# Reading a nanobody interface, swap by swap

The target is a DUF2218 domain-containing protein from Pseudomonas, possibly just one domain of it. The binder is a nanobody with three binding loops, CDR1 to CDR3.

Target sequence: MLYVSQAQISNPQAAAYLARLCQHWGRAARVLYDGRQGVVLDERSRRILRLQGECLQITLQCYDLAALDALECSVGSQLGGLLLDPKQALDWQRCARQQVA

Starting nanobody: QVQLVESGGGLVQAGDSLRLSCAASGLTPFILDMGWFRQAPGREREFVASIDLYYGPIYGTDSVKGRFAISRDNAKNTMYLQMNSLKPEDTAVYYCAADVGTSLTEEFDYWGQGTQVTVSS

Computed backbone of the complex, before any changes:
């Protein structure tokens, strides 16, 4: 079972937030980054960030629901710091995907 | 935004080999998973193999495992399926698919149009 969660923010600084998050996460995880998108790879989870205009879409993929809860909180806290509103909750939408194999 | 194009299909005899390719083009995000599916006439689509950016390949059945090998070249955004010891039951349209992490619900975001593989006895 793969658990997926998505949220997005629209902000003129979205590209800067993407860059800063990828830089921060790259200290402890494998990160692929090209200026418009970032993928952060852990053993059992992925953080996928994509910039479209001023919109930053964030997708979390985890094989463990407790890990997904922790990632939502961690990403929300880190974005809240960047947005100067650390109490702002992201509106996460969740789905459980059934794996083919 | 992303286009997947399969190539390498054709008509071969049982026991032959083929190598399928799937090239991703356009403004290509980082591709997390790539996979091959196949569909024979009158049958449901069948998972063949997939390969993750980080965690390596998964094969659908024991019959495919050991005969087929999936690989990817991330520098070229291209995935390959080496198919050895082909059998008539491998006859199908082969589709490549990619997960780029944009869909909440779908396992794969993009699909190719397919390439025909026909194995005569």
């Amino acid at each position: 079972m793969l658990y997926v969660s998505q949220a997005q923010i629209s902000n003129p600084q979205a590209a800067a937030y993407l860059a800063r998050l990828c830089q921060h996460w790259g200290r402890a995880a494998r990160v692929l980054y090209d200026g418009r998108q970032g993928v952060v790879l852990d053993e059992r989870s992925r953080r996928i960030l994509r910039l479209q205009g001023e919109c930053l879409q964030i997708t979390l993929q985890c094989y463990d629901l407790a890990a997904l809860d922790a990632l939502e909180c961690s990403v929300g806290s880190q974005l809240g710091g960047l947005l100067l509103d650390p109490k702002q909750a992201l509106d996460w939408q969740r789905c459980a995907r059934q794996q083919v194999a | 935004q992303v286009q997947l194009v399969e190539s390498g299909g054709g008509l071969v005899q049982a026991g032959d080999s083929l190598r399928l390719s799937c090239a991703a083009s356009g403004l290509t995000p980082f591709i997390l998973d790539m996979g091959w599916f196949r569909q024979a006439p009158g049958r449901e689509r069948e998972f063949v193999a997939s390969i993750d950016l980080y965690y390596g390949p998964i094969y659908g059945t024991d019959s495919v495992k050991g005969r087929f090998a999936i690989s990817r070249d991330n520098a070229k955004n291209t995935m390959y399926l080496q198919m050895n010891s082909l059998k008539p039951e491998d006859t199908a349209v082969y589709y490549c698919a990619a997960d780029v992490g944009t869909s909440l619900t779908e396992e794969f975001d993009y699909w190719g149009q397919g390439t025909q593989v026909t194995v005569s006895s």

Numbering runs sequentially along each chain, not by an antibody scheme. The target's site consists mostly of strands, carrying nonpolar residues such as Leu32, Val39 and Leu41 alongside the charged Arg46, Arg50 and Arg97. Loops contribute Glu43, Tyr63 and the chain's tail.

None of these nanobodies has been made or assayed; all structures and outcomes are computed. Each trial applies swaps to the template, the best design so far, and is compared with it.

## Trial 1: aspartate 52 to tyrosine, proline 57 to serine, glutamate 106 to glycine

What comes of removing two acids and a proline from CDR2 and CDR3?

Result: The calculation favors the trio, which becomes the template. Binder Asp52 had a salt bridge to target Arg46. Tyr52 instead rests against that arginine and Glu43 and hydrogen-bonds to the target's Asp42 backbone. Ser57 only grazes the target, and Gly106 keeps the backbone bond to target Arg97, which also gains a salt bridge from binder Asp33. The tyrosine is a plausible contributor, but no swap is isolated.

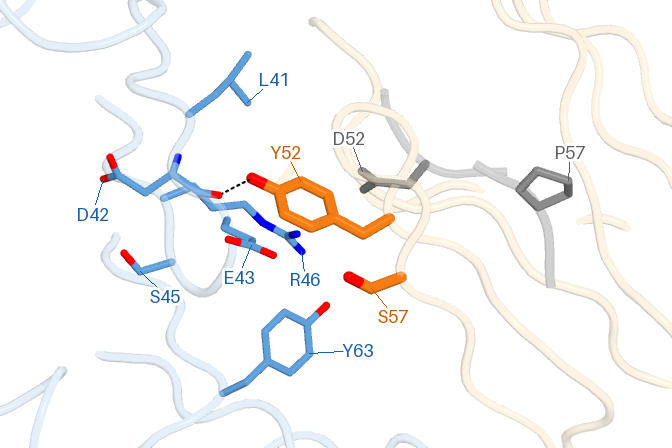
Aspartate 52 to tyrosine and proline 57 to serine near target Asp42, Glu43 and Arg46, with old side chains gray, new ones orange and target residues blue. The close-ups each come from a single predicted structure, whose polar contacts are dashed; the text goes by what most predictions agree on, which may be fewer bonds.

## Trial 2: tyrosine 52 to isoleucine, tyrosine 55 to phenylalanine

Can CDR2 do without two hydroxyl groups?

Result: This pair is strongly disfavored. Ile52 hardly reaches the target. Phe55 still lies against target Leu41, Asp42 and Glu43 but lacks Tyr55's hydrogen bond to the Leu41 backbone. With both tyrosines' backbone bonds gone, packing alone appears insufficient.

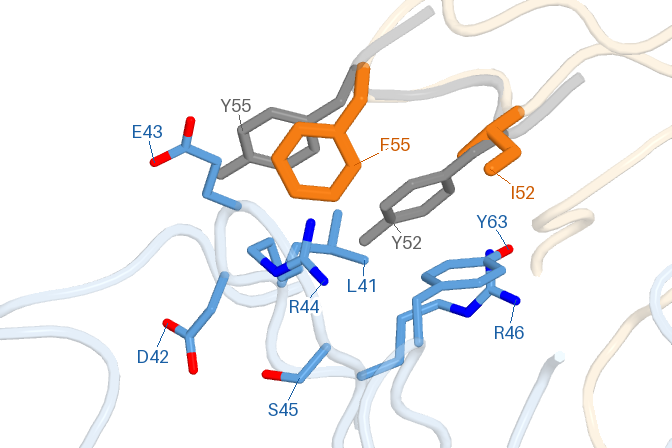
Tyrosine 52 to isoleucine and tyrosine 55 to phenylalanine, beside target Leu41 through Arg46.

## Trial 3: phenylalanine 30 to histidine, aspartate 99 to glutamate, serine 103 to histidine

How do histidines in CDR1 and CDR3 fare alongside a longer acid?

Result: The calculation disfavors them. Binder Phe30 spread across target Leu32, Tyr33, Asp34, Gln37 and Val39, whereas the more polar His30 retains only Leu32. Glu99 preserves the salt bridges to target Arg46 and Arg97 and adds a hydrogen bond to Gln61. His103 makes no lasting contact. Lost CDR1 packing is the likeliest cost.

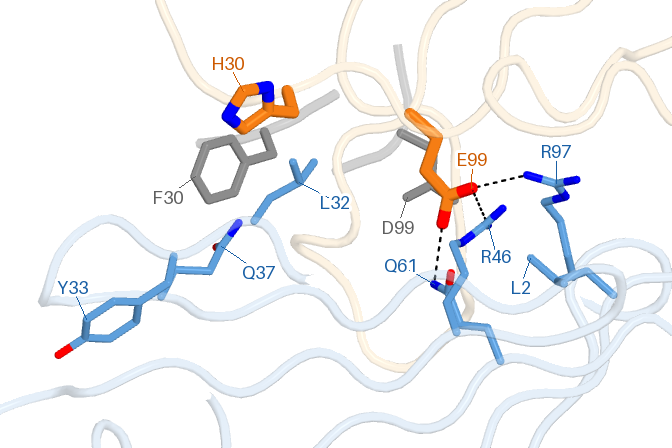
Phenylalanine 30 to histidine and aspartate 99 to glutamate, with target Leu32, Tyr33, Arg46 and Arg97.

## Trial 4: tyrosine 54 to leucine, tyrosine 55 to leucine, leucine 104 to proline

What if CDR2 trades rings for leucines while CDR3 takes a proline?

Result: The set is heavily disfavored, and no reliable complex emerges. In the template, Tyr54 covers target Leu32 and Leu41, Tyr55 bonds to the Leu41 backbone, and Leu104 meets target Gln6 and Gln93. Disturbing any of these could be responsible.

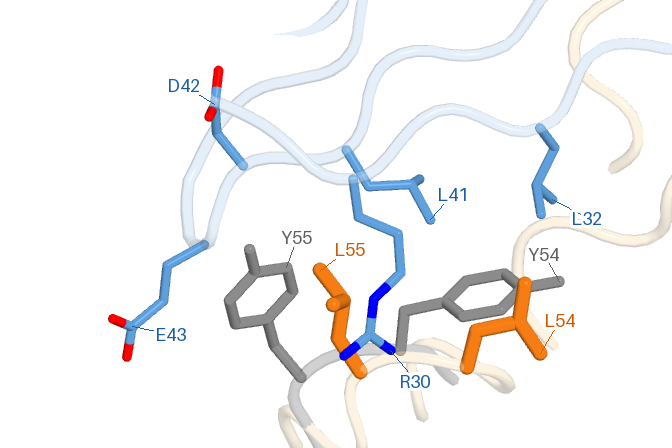
Tyrosines 54 and 55 to leucine, near target Leu32, Leu41 and Glu43.

## Trial 5: tyrosine 52 to histidine, tyrosine 55 to valine

Will smaller side chains serve in CDR2?

Result: They are disfavored by the calculation. His52 merely brushes target Arg46, and Val55 holds no stable contact, so both tyrosines' backbone bonds disappear. New bonds from binder Thr28 to target Gln37 and binder Tyr54 to target Arg30 apparently do not compensate.

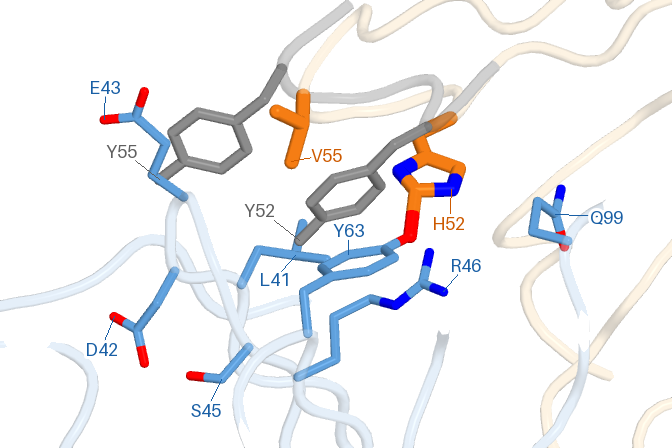
Tyrosine 52 to histidine and tyrosine 55 to valine, facing target Leu41, Asp42, Glu43 and Arg46.

## Trial 6: tyrosine 55 to leucine, isoleucine 58 to threonine

Does leucine suit CDR2 with a polar residue nearby?

Result: The calculation disfavors this by a wide margin and cannot place the binder with confidence. Ile58 had no regular target contact, so suspicion falls on Leu55, which cannot supply the tyrosine's hydrogen bond. An effect of Thr58 on loop shape remains possible.

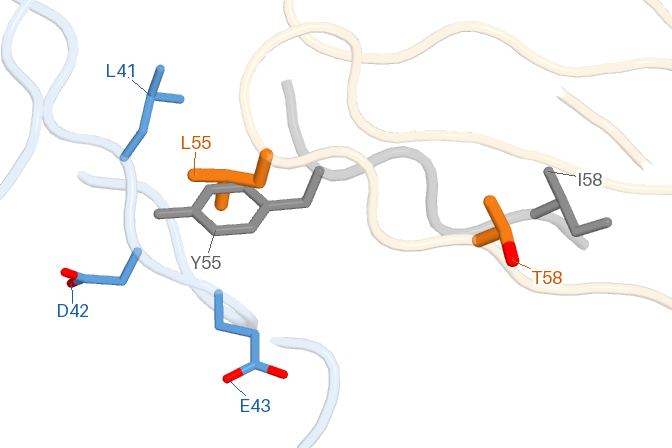
Tyrosine 55 to leucine and isoleucine 58 to threonine, with target Leu41, Asp42 and Glu43.

## Trial 7: aspartate 33 to asparagine, tyrosine 54 to glutamine, tyrosine 55 to lysine

What about a neutral amide in CDR1 and flexible polar chains in CDR2?

Result: These swaps are strongly disfavored, leaving the binding arrangement uncertain. Binder Asp33 paired with target Arg46 and Arg97, and asparagine lacks that charge. Lys55 might seem suited to target Asp42 and Glu43, but no dependable model shows such a pairing, and both tyrosine rings are gone.

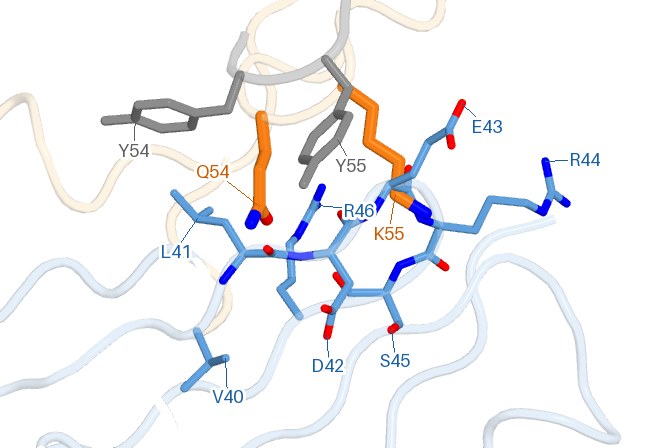
Tyrosine 54 to glutamine and tyrosine 55 to lysine, overlaid on the template's pose near target Leu41, Asp42 and Glu43.

## Trial 8: aspartate 33 to serine, threonine 105 to tyrosine

How does a smaller CDR1 residue combine with a larger one in CDR3?

Result: The combination is sharply disfavored, with no trustworthy pose. Serine cannot reproduce Asp33's salt bridges. Thr105 only skimmed target Cys95, and a bulky tyrosine there may add its own penalty.

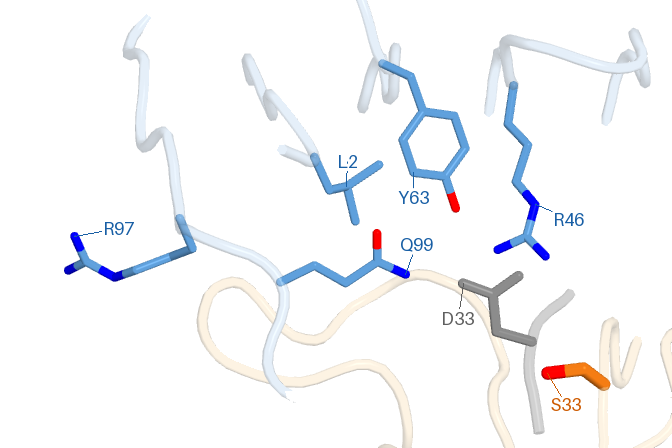
Aspartate 33 to serine, near target Arg46, Tyr63 and Arg97.

## Trial 9: proline 29 to threonine, phenylalanine 30 to serine

Can small polar residues stand in along CDR1?

Result: The calculation strongly disfavors them. Neither newcomer stays in contact with the target, and binder Tyr54 loses target Leu32. Pro29 touched only lightly, so Phe30's broad footprint is probably the greater loss, as trial 3 also suggests.

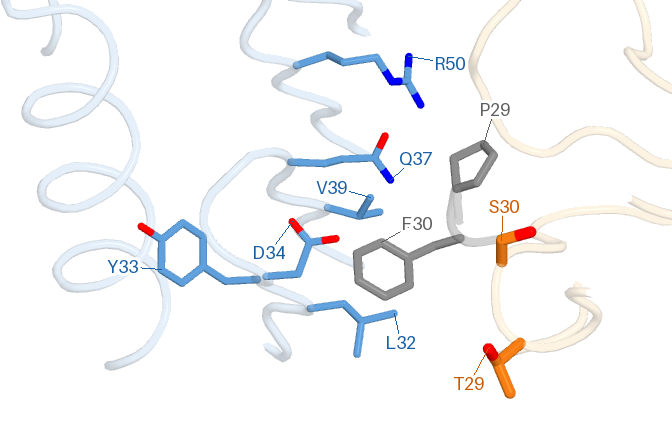
Proline 29 to threonine and phenylalanine 30 to serine, with target Leu32, Tyr33, Gln37 and Val39.

## Trial 10: tyrosine 52 to leucine, leucine 104 to valine

What happens when CDR2 and CDR3 each lose some bulk?

Result: This variant is disfavored. Leu52 meets target Tyr63, abandoning the Asp42 backbone bond and the packing on Glu43 and Arg46. The shorter Val104 keeps target Gln6 but loses Gln93. Binder Tyr55 picks up a bond to the Asp42 backbone, seemingly not enough to offset these losses.

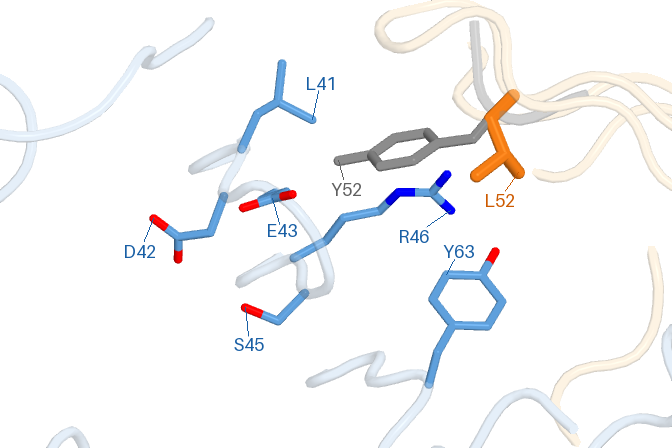
Tyrosine 52 to leucine, among target Asp42, Glu43, Arg46 and Tyr63.

## Trial 11: threonine 28 to serine, aspartate 33 to glycine

Does CDR1 tolerate trimming at two places?

Result: The trimming is disfavored by the calculation. Position 28 is marginal before and after, but Gly33 gives up the salt bridges and a hydrogen bond to target Tyr63. Binder Asp99 also loses target Arg46, and binder Tyr52 its backbone bond, suggesting that Asp33 helps organize nearby contacts.

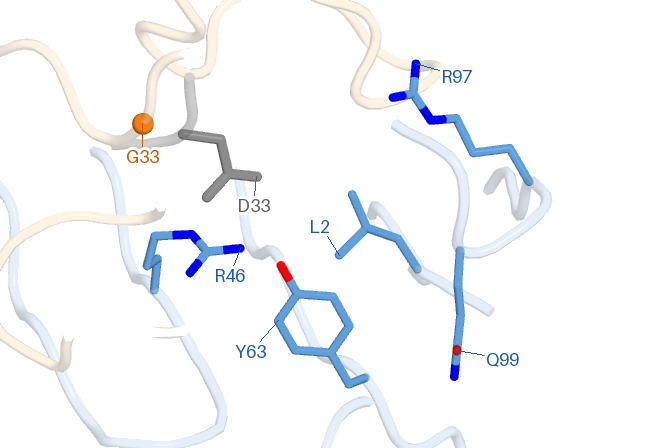
Aspartate 33 to glycine, beside target Arg46, Tyr63 and Arg97.

## Trial 12: phenylalanine 30 to tyrosine, tyrosine 52 to tryptophan, tyrosine 55 to tryptophan

Are larger aromatics useful in CDR1 and CDR2?

Result: Together they are heavily disfavored, and no convincing complex forms. All three original rings already lie against the target, so extra bulk may not fit. Tryptophan also positions its hydrogen-bond donor differently from tyrosine.

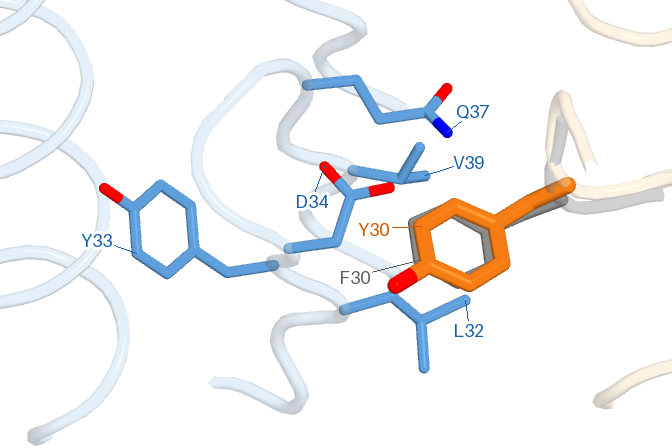
Phenylalanine 30 to tyrosine, near target Leu32, Tyr33, Asp34, Gln37 and Val39.

## Trial 13: methionine 34 to leucine, tyrosine 59 to methionine

What follows from removing a methionine in CDR1 and adding one in CDR2?

Result: The pair is favored by the calculation and becomes the template. Binder position 34 makes no persistent target contact in either form. Met59 keeps Tyr59's packing on target Tyr63 and drops Gln99. The contacts do not explain the gain, though a flexible methionine may settle more easily against that ring.

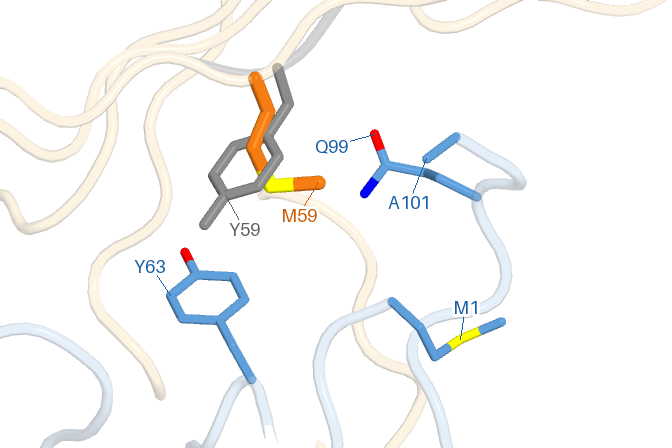
Tyrosine 59 to methionine, with target Tyr63 and Gln99.

## Trial 14: tyrosine 55 to glycine, glycine 101 to asparagine

Can CDR2 take a glycine while CDR3 gives one up?

Result: The calculation strongly disfavors the exchange and finds no dependable pose. Gly55 has no side chain to cover target Leu41 through Glu43. Binder Gly101 sat lightly against target Ile48, Thr59 and Gln61, where asparagine may be crowded.

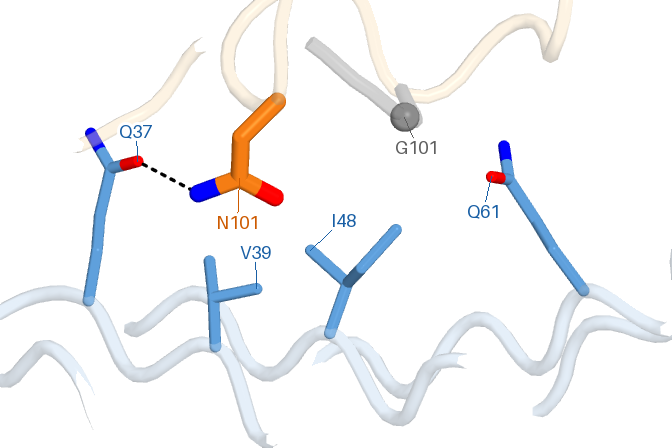
Glycine 101 to asparagine, near target Val39, Ile48 and Gln61.

## Trial 15: aspartate 33 to glutamate, tyrosine 55 to phenylalanine, glycine 101 to serine

How does a conservative swap in each loop add up?

Result: Strongly disfavored, this design has no well-defined placement. Glu33 keeps the charge but lengthens its reach, Phe55 loses the hydrogen-bonding hydroxyl, and Ser101 adds bulk close to the target. Precise geometry may matter at any of them.

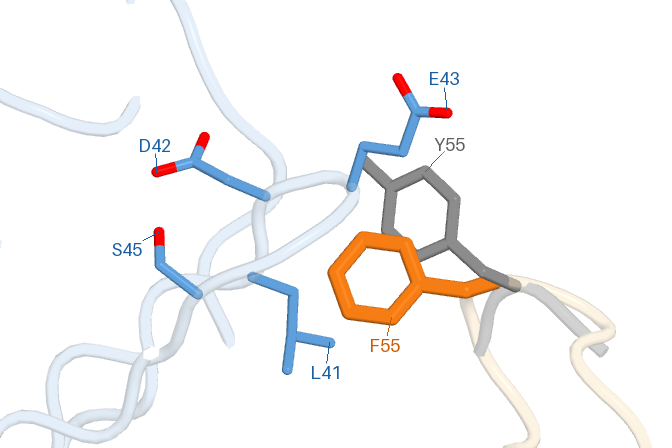
Tyrosine 55 to phenylalanine, beside target Leu41, Asp42 and Glu43.

## Trial 16: tyrosine 55 to leucine, phenylalanine 108 to tyrosine

What if CDR2 loses a tyrosine and CDR3 gains one?

Result: The calculation disfavors this by a large margin. Tyr108 lies on target Arg97 just as Phe108 did. Leu55 retains only target Glu43 and loses the backbone bond, while binder Tyr52 slips off Glu43 and binder Met59 off target Tyr63. Position 55 looks the likelier cause.

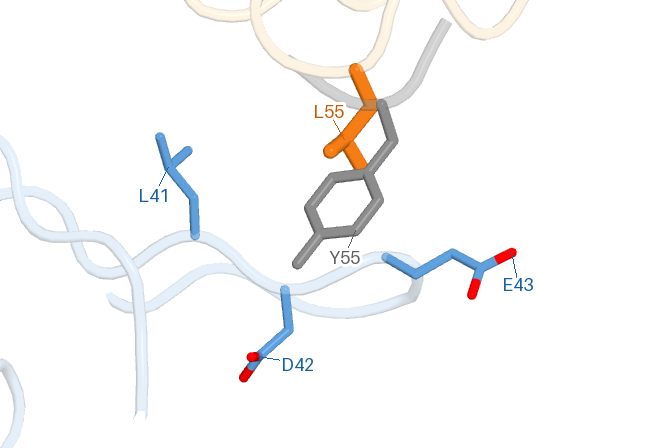
Tyrosine 55 to leucine, with target Leu41, Asp42 and Glu43.

## Trial 17: valine 100 to arginine, glutamate 107 to threonine

How does a more positively charged CDR3 fare?

Result: It is strongly favored, and both swaps enter the template. The contacts offer little explanation. Val100 grazed target Ile48, while Arg100 sits near target Arg50, a normally repulsive pairing. Thr107 lightly meets target Arg97 and Ala101, where Glu107 had no lasting contact. Binder Leu104 regains target Val4, but the salt bridges from binder Asp33 to target Arg97 and binder Asp99 to target Arg46 disappear, as does Gly106's backbone bond. Neither swap can take the credit alone.

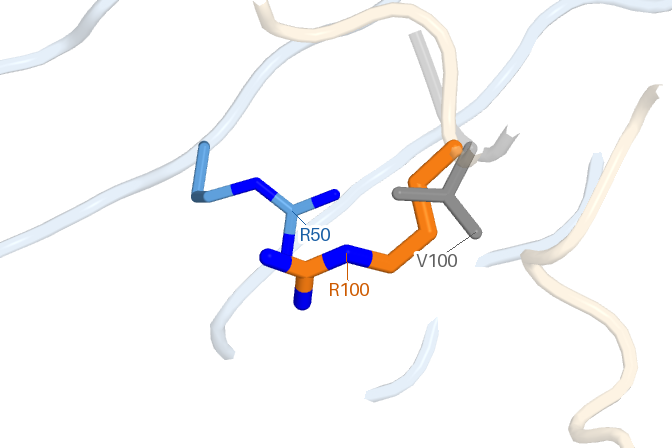
Valine 100 to arginine, near target Arg50.

## Trial 18: tyrosine 54 to phenylalanine, tyrosine 55 to asparagine

Can neighboring CDR2 tyrosines become a plain ring and a small amide?

Result: The calculation is about indifferent, so the template stays. Phe54 keeps target Arg30 and Leu41, trading Leu32 for Asp42. Asn55 gives up the ring's packing but hydrogen-bonds to the target's Glu43 backbone in place of Leu41's. Binder Asp99 loses its salt bridge to target Arg97. A well-placed backbone bond may thus matter more at position 55 than a ring does.

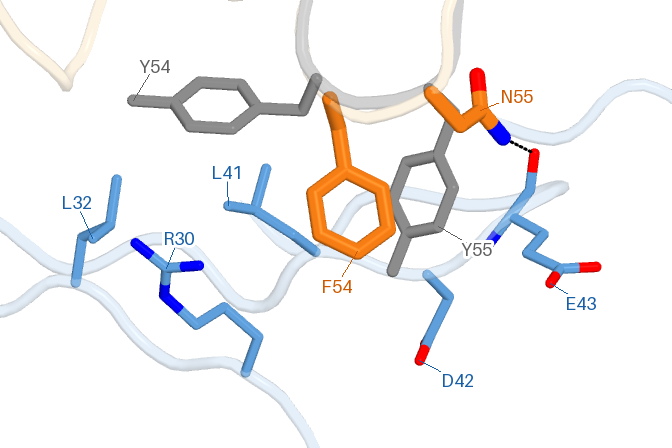
Tyrosine 54 to phenylalanine and tyrosine 55 to asparagine, with target Arg30, Leu41, Asp42 and Glu43.

## What this target wants from a binder

The best design comes from trial 17 and carries the swaps of trials 1, 13 and 17. The calculation strongly favors it over the start and models its interface with confidence.

Final nanobody: QVQLVESGGGLVQAGDSLRLSCAASGLTPFILDLGWFRQAPGREREFVASIYLYYGSIMGTDSVKGRFAISRDNAKNTMYLQMNSLKPEDTAVYYCAADRGTSLTGTFDYWGQGTQVTVSS

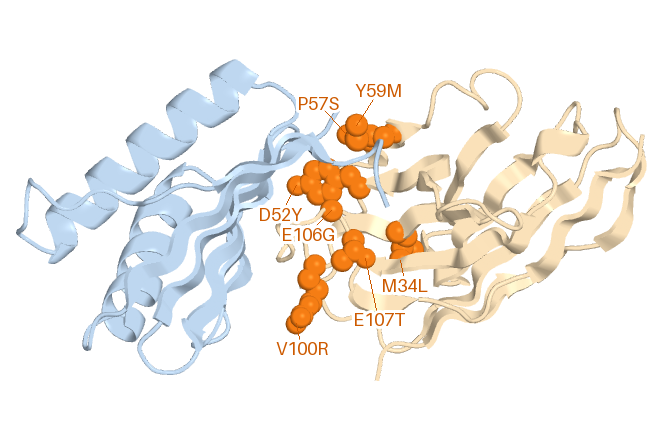
The final complex, with the target pale blue, the binder pale orange and side chains that differ from the start as orange spheres.

Because swaps came in groups, preferences at single positions are inferences. In CDR1, the predictions favor Phe30 spread over the target's Leu32 to Val39 patch and Asp33 paired with target Arg46. The binder's own Leu32, never varied, covers target Val39, Arg46 and Ile48.

In CDR2, they favor hydrogen bonds to the target backbone from Leu41 to Glu43, supplied by Tyr52 and Tyr55, with an aromatic ring at 54. Asn55 is tolerated alongside Phe54. Met59, against target Leu2 and Tyr63, is favored together with binder Leu34.

In CDR3, the favored design pairs Asp99 with target Arg97, bonds Thr102 to target Gln6 through backbone, and rests Leu104 on target Val4, Gln6, Gln93 and Cys95. It keeps glycine at 101 and includes Arg100 with Thr107, whose predicted benefit remains unexplained.

The predictions argue against polar replacements for Phe30, replacing Asp33, purely nonpolar side chains at 52 or 55, and enlarging the interface's aromatic rings together.